The target was the regulatory protein RecX.

Target sequence: MVYSKEEQRAWSRALRYLSTRPRSEAEMEKYLLANHSGEVVAKTIDLLKLEDLVNDVSFAELWVRSRMENRPRSAALIRKELAMKGIGSSISDEFTAELDDLENAYILVSEKLSKSTFASYGELYAKAKRYLLGKGFAYSVISSTTQRYWSEIRD

Starting binder sequence: MKKELEEIRKLLEENPGKKEYKAALEVKLSLLESIEDEDEVYSAAYKIINEFPLEGPSNVVEKILDESDSAEELLEELRKEIKSLDN

A model of the two together, with the target as the first chain:
């Protein structure tokens, strides 16, 4: 099959864009539309999908795994990130459904606070809240997590 | 021409070279240094990371945020990161 010069340029551009990290279909489409016709972009994306170089399911799985490595974020924050990449809610829900916000928040707070001492629950709560809010956790998770940690360090 | 410049800008945003990464980090530091309240510094810093995630080799800003215990320490570590990029 012979490809036009524009099709060859779109393919080369797509491969360069993929060289830095996996891309969602929506990201690739937006990127290619900046320089190519809708017809060329549609054809290029179809080929990328056929070759398994663009796959939103694989993208979402890798994104969630990367985000949860060592320093997890809340499931809600990860779903927001995936939505910003154009991933549909059914895919993002699939890969975030098994995330345990309570356990992940506890891991984070235990690591962050392990070398600190606190005169009061209020001091512990303020520091834990700042950190866990930054990781996207809900107030109910923060409250449960800090109460659990406080009870454990007092024992 | 305009499209070419837009493509270069996008590539730099997603694959910053050492010089471009340093400039972006300096802008982030400048914004944070203008904030007096410590909890507000952290809120602003996490908001920047969460809404505009750094891609490629650099979750360094998030690591600095996670590991700092005060706004003073956070800003000091960001300044150290900027300085390390001068080599």
């Amino acid at each position: 099959m012979v490809y036009s010069k524009e099709e060859q340029r779109a393919w080369s551009r797509a491969l360069r864009y993929l060289s830095t990290r996996p891309r969602s279909e929506a990201e690739m489409e937006k990127y290619l539309l900046a320089n190519h016709s809708g017809e060329v972009v549609a054809k290029t994306i179809d080929l990328l999908k056929l070759e398994d170089l663009v796959n939103d399911v694989s993208f979402a799985e890798l994104w969630v795994r990367s985000r949860m490595e060592n320093r997890p974020r809340s499931a809600a924050l990860i779903r927001k990130e995936l939505a910003m990449k154009g991933i549909g809610s059914s895919i993002s829900d699939e890969f975030t459904a098994e995330l345990d916000d309570l356990e992940n928040a506890y891991i984070l707070v235990s690591e962050k606070l392990s070398k600190s001492t606190f005169a009061s629950y209020g001091e512990l709560y303020a520091k834990a809240k700042r950190y866990l809010l930054g990781k996207g956790f809900a107030y109910s998770v923060i409250s449960s997590t800090t109460q659990r940690y406080w009870s454990e360090i007092r024992d | 021409m305009k499209k070419e410049l837009e493509e270069i800008r996008k590539l730099l945003e997603e694959n910053p070279g050492k010089k471009e990464y340093k400039a972006a980090l300096e802008v982030k530091l400048s914004l944070l240094e203008s904030i007096e309240d410590e909890d507000e510094v952290y809120s602003a810093a996490y908001k920047i990371i969460n809404e505009f995630p750094l891609e490629g080799p650099s979750n360094v800003v998030e690591k600095i945020l996670d590991e700092s215990d005060s706004a003073e320490e956070l800003l000091e570590e960001l300044r150290k990161e900027i300085k390390s990029l001068d080599n």

All structures and binding effects described here were predicted by computation, not measured.

## Round 1

Swapping binder Glu14 to Trp and Glu38 to Met made the modelled interaction much weaker than that of the starting design, which remained the parent. Glu14, in a loop, had no steady target contact, whereas Glu38 on helix 3 had formed a salt bridge with target Arg130. The variant could not be placed reliably on the target. Losing that charge pair was a plausible cause, but the swaps were not separated.

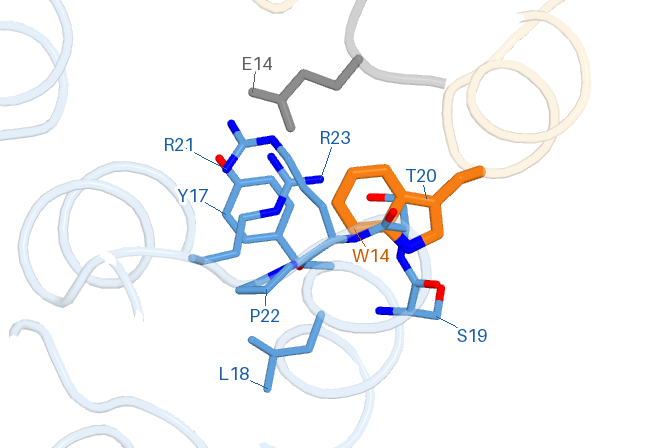
Glu14 to Trp, laid onto the parent's pose near target Tyr17 through Arg23, with the old side chain gray, the new one orange and target residues blue. These views use one predicted model apiece and draw its polar contacts as dashes; only those that persist from model to model count as bonds in the text.

## Round 2

The modelled interaction weakened sharply with binder Glu62 to Gln. From helix 4, Glu62 had formed salt bridges with target Arg73 and Lys135, and the variant had no dependable binding position. Glutamine is similar in size but neutral, which suggested that the negative charge mattered.

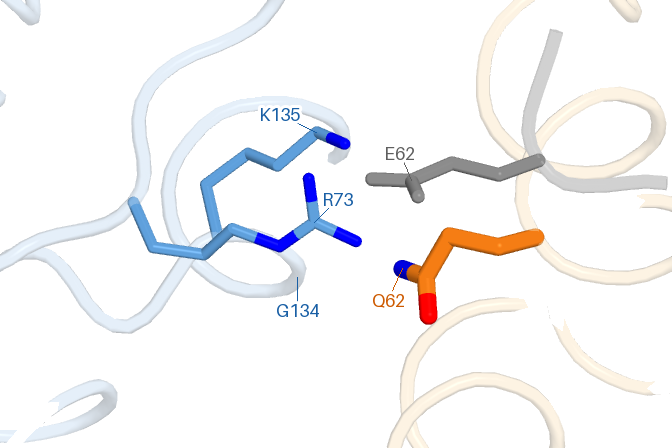
Glu62 to Gln, with target Arg73, Gly134 and Lys135.

## Round 3

Together, binder Asp66 to Trp and Ser68 to Glu gave a far weaker modelled interaction. Asp66 on helix 4 had rested against target Arg71 and Tyr131 and paired with Lys135. Both it and loop residue Ser68 had made backbone hydrogen bonds to target Lys112. The variant's contacts were uncertain. A bulky, neutral tryptophan may have suited this basic patch poorly, although either swap could have been responsible.

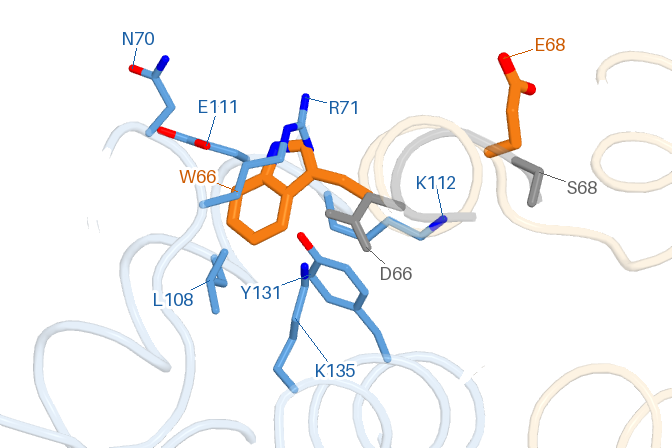
Asp66 to Trp and Ser68 to Glu, laid onto the parent's pose near target Arg71, Lys112, Tyr131 and Lys135.

## Round 4

With binder Tyr46 to Leu and Glu67 to Trp, the modelled interaction became much weaker. Tyr46 on helix 3 had lain against target Gly134, and Glu67 on helix 4 had formed a salt bridge with target Arg71. No trustworthy arrangement emerged for the variant. Leucine may cover the backbone at a glycine less well than a flat ring does, but its effect could not be separated from the lost charge.

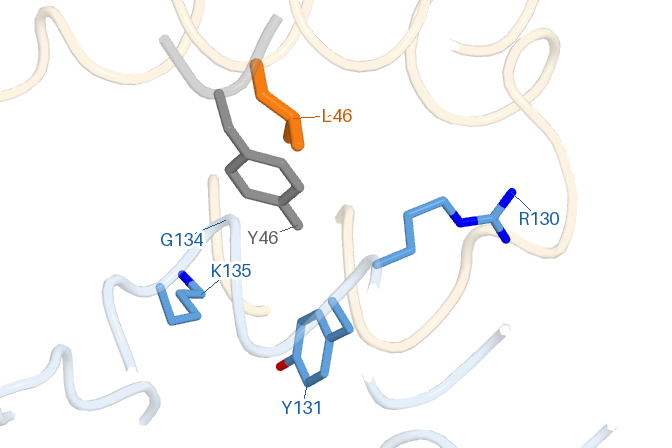
Tyr46 to Leu, laid onto the parent's pose near target Arg130, Tyr131, Gly134 and Lys135.

## Round 5

Changing binder Tyr42 to Ile weakened the modelled interaction. This helix 3 tyrosine had leaned on target Arg130, while the variant's placement was unresolved. An aromatic ring offers arginine a broad face, which the branched isoleucine probably could not reproduce.

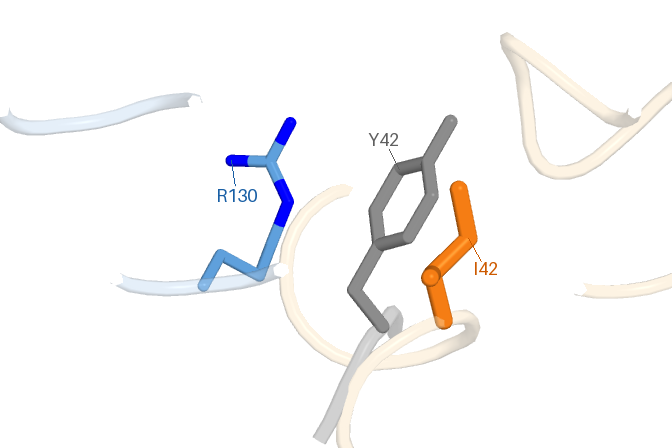
Tyr42 to Ile, with target Arg130.

## Round 6

A much weaker modelled interaction followed binder Ile49 to Gln and Ser68 to Asp. Ile49 on helix 3 had only grazed target Arg73, and Ser68 had made a backbone hydrogen bond to target Lys112. New contacts could not be assigned with confidence. Aspartate might have distorted the loop, though a cost from Gln49 was not excluded.

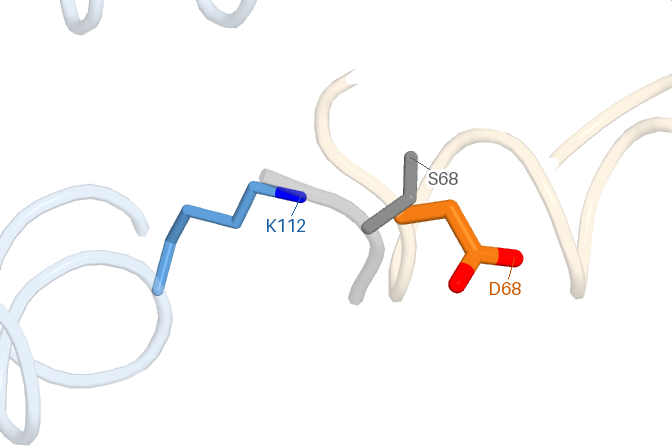
Ser68 to Asp, with target Lys112.

## Round 7

Binder Leu11 to Asn left the modelled interaction weaker. Neither residue at this helix 1 position touched the target steadily, so direct contacts did not explain the result. The binder shifted on the target, possibly because a polar side chain disturbed its internal packing.

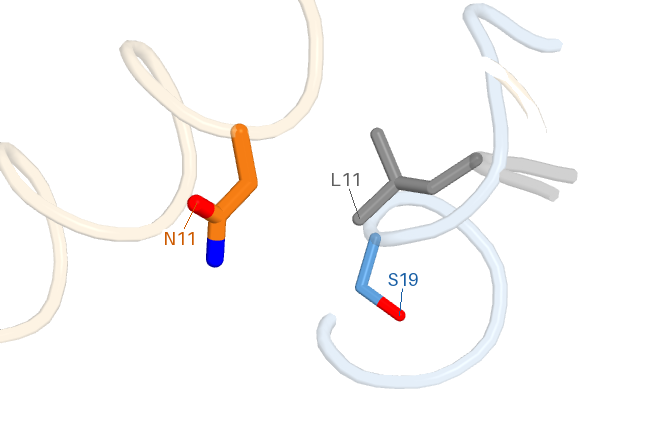
Leu11 to Asn near target Ser19, with the parent laid onto the new pose.

## Round 8

Swapping binder Pro53 to Leu and Glu55 to Phe greatly weakened the modelled interaction. In this loop, Pro53 had brushed target Arg67, and Glu55 had formed salt bridges with target Arg21, Arg23 and Lys85, despite lying near the like-charged Glu27. The variant found no reliable position. Losing proline's rigidity, glutamate's charge or both could have accounted for this.

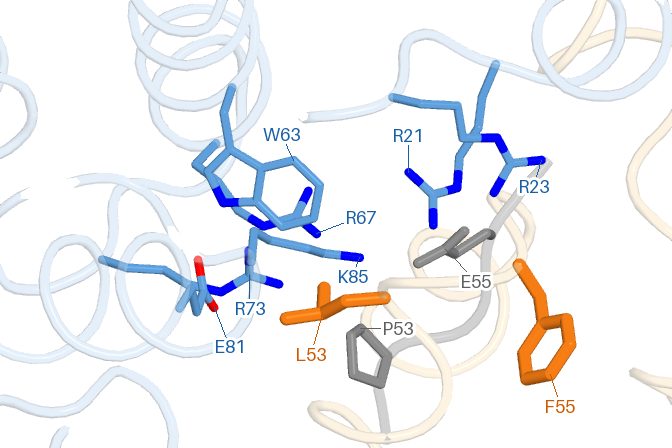
Pro53 to Leu and Glu55 to Phe, with target Arg21, Arg23, Arg67 and Lys85.

## Round 9

The modelled interaction was far weaker after binder Glu14 to Asp and Asn50 to Leu. Glu14 had no lasting target contact, but Asn50 on helix 3 had sat against target Leu77 and hydrogen-bonded to the backbone of Gly134. The variant's binding geometry was unclear. Leucine's side chain cannot make that bond, a plausible explanation that this paired change did not isolate.

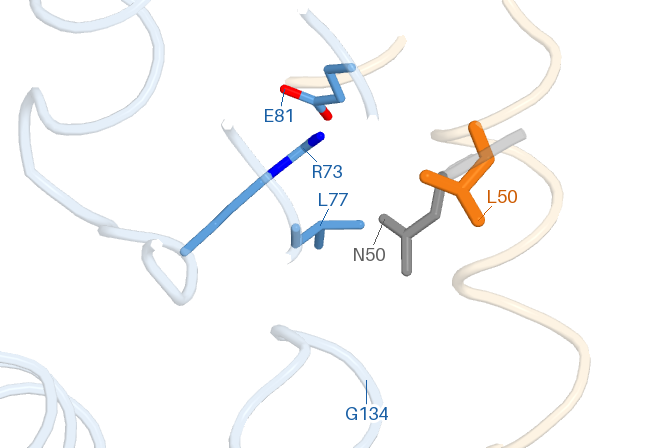
Asn50 to Leu, laid onto the parent's pose near target Arg73, Leu77, Glu81 and Gly134.

## Round 10

Changing binder Glu67 to Gln produced a weaker modelled interaction. The salt bridge with target Arg71 disappeared, glutamine made no steady contact in its place, and the binder moved. The charge pair therefore appeared to help position helix 4 in this parent.

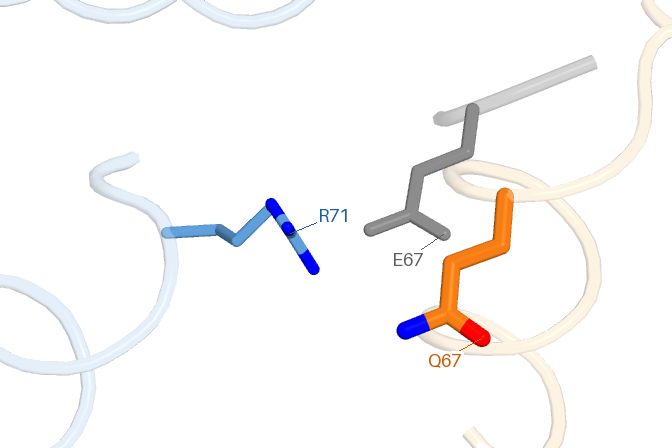
Glu67 to Gln, with target Arg71.

## Round 11

Binder Glu62 to Ala made the modelled interaction much weaker. Alanine could not replace the salt bridges with target Arg73 and Lys135, and the complex was poorly defined. As with glutamine in round 2, the likeliest cause was the missing carboxylate.

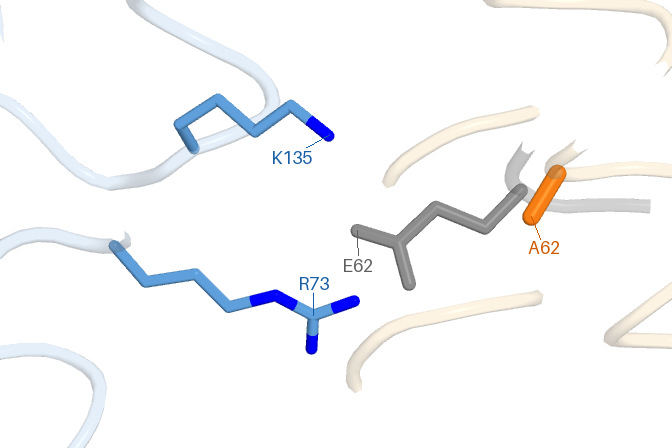
Glu62 to Ala, with target Arg73 and Lys135.

## Round 12

On its own, binder Ser68 to Glu weakened the modelled interaction greatly. Serine had made a backbone hydrogen bond to target Lys112, whereas the variant could not be positioned with confidence. This swap could thus have sufficed for the loss in round 3, leaving the effect of Trp66 unknown. Every variant with an acid here fared poorly, perhaps because the already acidic loop needed a small, neutral residue to hold its shape.

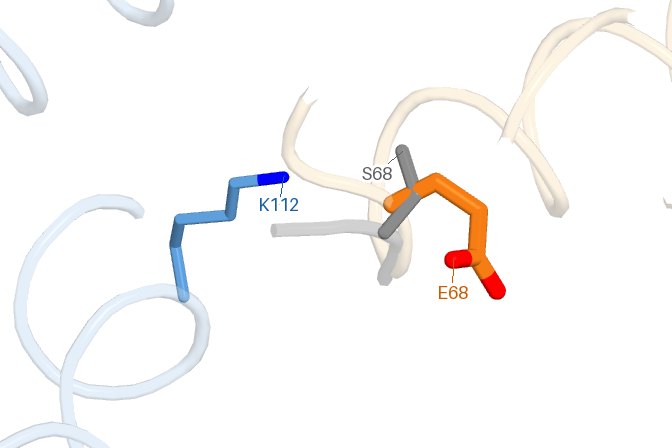
Ser68 to Glu, with target Lys112.

## Round 13

With binder Asp39 to Glu and Leu54 to Gly, the modelled interaction became stronger, and this variant became the parent. Glu39 on helix 3 kept the salt bridge that aspartate had made with target Arg130. In the loop, Leu54 had lacked steady contacts, while Gly54 lightly touched target Arg21, Trp63 and Arg67.

The binder shifted, and its Pro53 gained packing against target Met84 and a backbone hydrogen bond to Lys85. Binder Glu55 lost its salt bridge with target Arg21. Glycine's small size and flexibility may have let the loop settle closer, but the longer Glu39 could also have contributed.

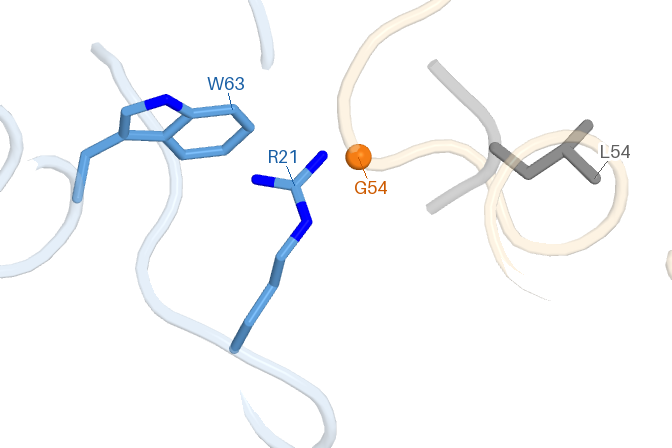
Leu54 to Gly near target Arg21 and Trp63, with the earlier binder laid onto the new pose.

## Round 14

Changing binder Tyr42 to Phe strengthened the modelled interaction, and the swap was carried into the new parent. Phenylalanine lay against target Arg130 as tyrosine had, and binder Asp69 regained a backbone hydrogen bond to that arginine, seen earlier in the starting design. Together with the isoleucine result, this suggested that the ring was useful and the hydroxyl dispensable.

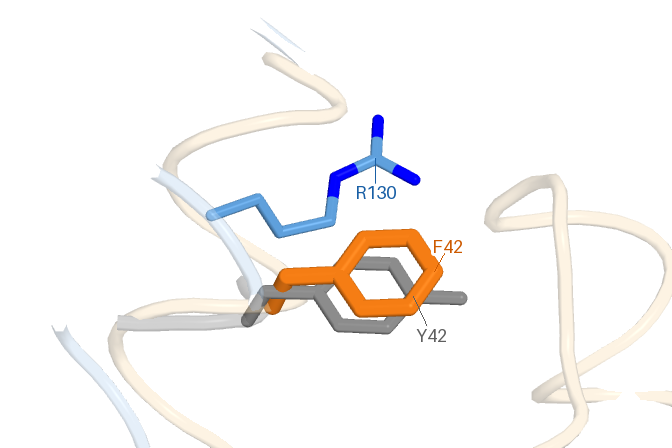
Tyr42 to Phe, with target Arg130.

## Round 15

The modelled interaction became far weaker with binder Glu51 to Lys. In the parent, this helix 3 glutamate had formed a salt bridge with target Lys80, whereas the new lysine merely grazed target Met84. Binder Pro53 also lost its packing against target Lys85, although binder Glu55 paired with target Arg21 again. Reversing the charge probably turned attraction into repulsion.

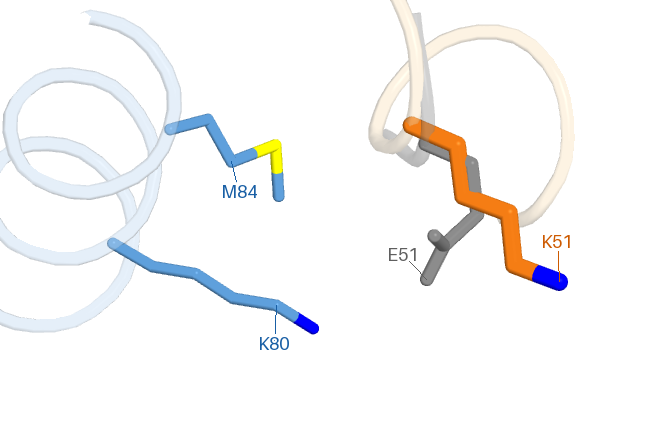
Glu51 to Lys, with target Lys80 and Met84.

## Round 16

Binder Ile49 to Val gave a weaker modelled interaction. Isoleucine had no steady target contact in this parent, and valine only skimmed target Arg73. Elsewhere, binder Pro53 no longer rested against target Lys85. The smaller side chain may have altered support for the nearby loop, but its own contacts explained little.

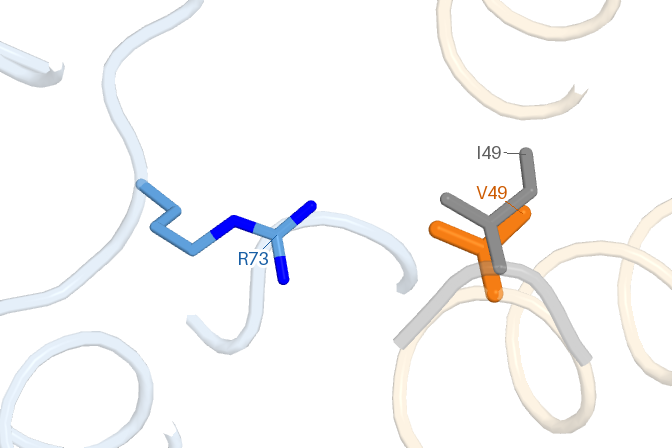
Ile49 to Val, with target Arg73.

## Round 17

Combining binder Lys63 to Glu with Glu81 to Leu weakened the modelled interaction. Position 63 on helix 4 had marginal contact with target Arg71 before and after, and position 81 on helix 5 had no steady contact in either form. Binder Glu67 recovered a salt bridge with target Arg71 that the parent lacked, while binder Pro53 lost its packing against target Lys85. Neither swap could be singled out from this pair alone.

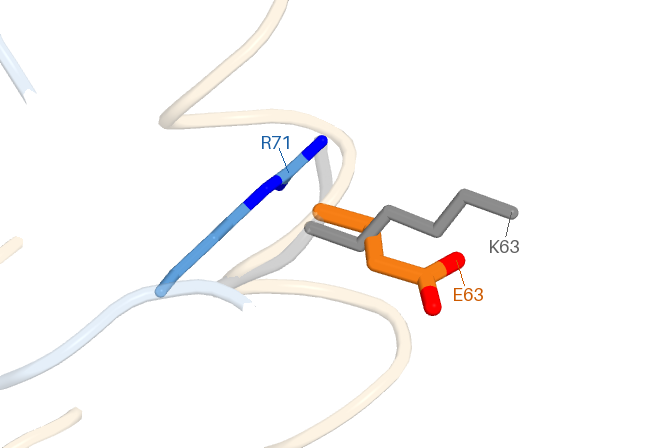
Lys63 to Glu in the paired variant, with target Arg71.

## Round 18

Made alone, binder Lys63 to Glu left the modelled interaction weaker than the parent's. The residue still only brushed target Arg71, and binder Glu67 again gained a salt bridge with that arginine. Leu81 was therefore not needed for a loss, which the contacts did not explain. One possibility was that another negative charge strained the acidic helix 4.

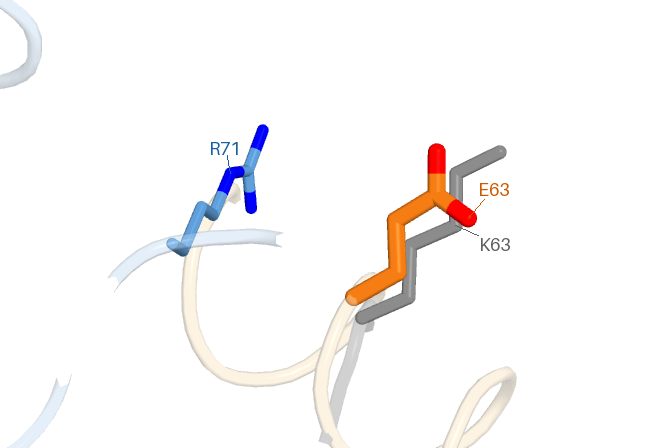
Lys63 to Glu alone, with target Arg71.

## Final design

The best design came from round 14 and carried Asp39 to Glu, Tyr42 to Phe and Leu54 to Gly. Its modelled interaction was much stronger than that of the starting design, and its interface was predicted with confidence.

Final binder sequence: MKKELEEIRKLLEENPGKKEYKAALEVKLSLLESIEDEEEVFSAAYKIINEFPGEGPSNVVEKILDESDSAEELLEELRKEIKSLDN

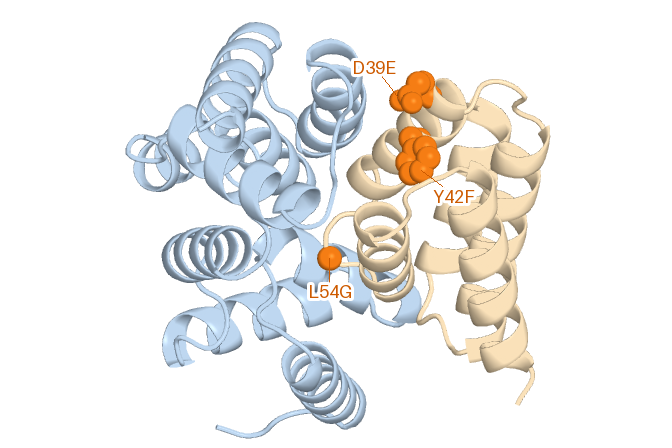
The final complex, with the target pale blue, the binder pale orange and the changed residues Glu39, Phe42 and Gly54 as orange spheres.

## What the predictions favored

The predictions favored acidic binder side chains placed against the target's basic residues. Single swaps supported this most clearly for Glu62, facing target Arg73 and Lys135, and Glu51, facing target Lys80. The final interface also paired binder Glu38 and Glu39 with target Arg130, Glu55 with target Lys85, Asp66 with target Arg71 and Lys135, and Asp69 with target Lys112 and Lys127.

On binder helix 3, position 42 favored an aromatic ring against target Arg130, with Phe preferred to Tyr. Binder Tyr46 supplied a ring, and Asn50 a hydrogen bond, at target Gly134. In the following loop, Pro53 nestled among target Trp63, Glu81, Met84 and Lys85, and the small Gly54 made a backbone hydrogen bond to target Arg21. Binder positions 46, 50, 53 and 54 were changed only in pairs, so their individual needs were less certain.

The predictions argued against neutralizing binder Glu62 or Glu67, reversing the charge of Glu51, or adding acid indiscriminately, as at Lys63 and Ser68. They also favored keeping binder Leu11 and Ile49, hydrophobic residues that made little or no target contact but may have supported the binder's shape.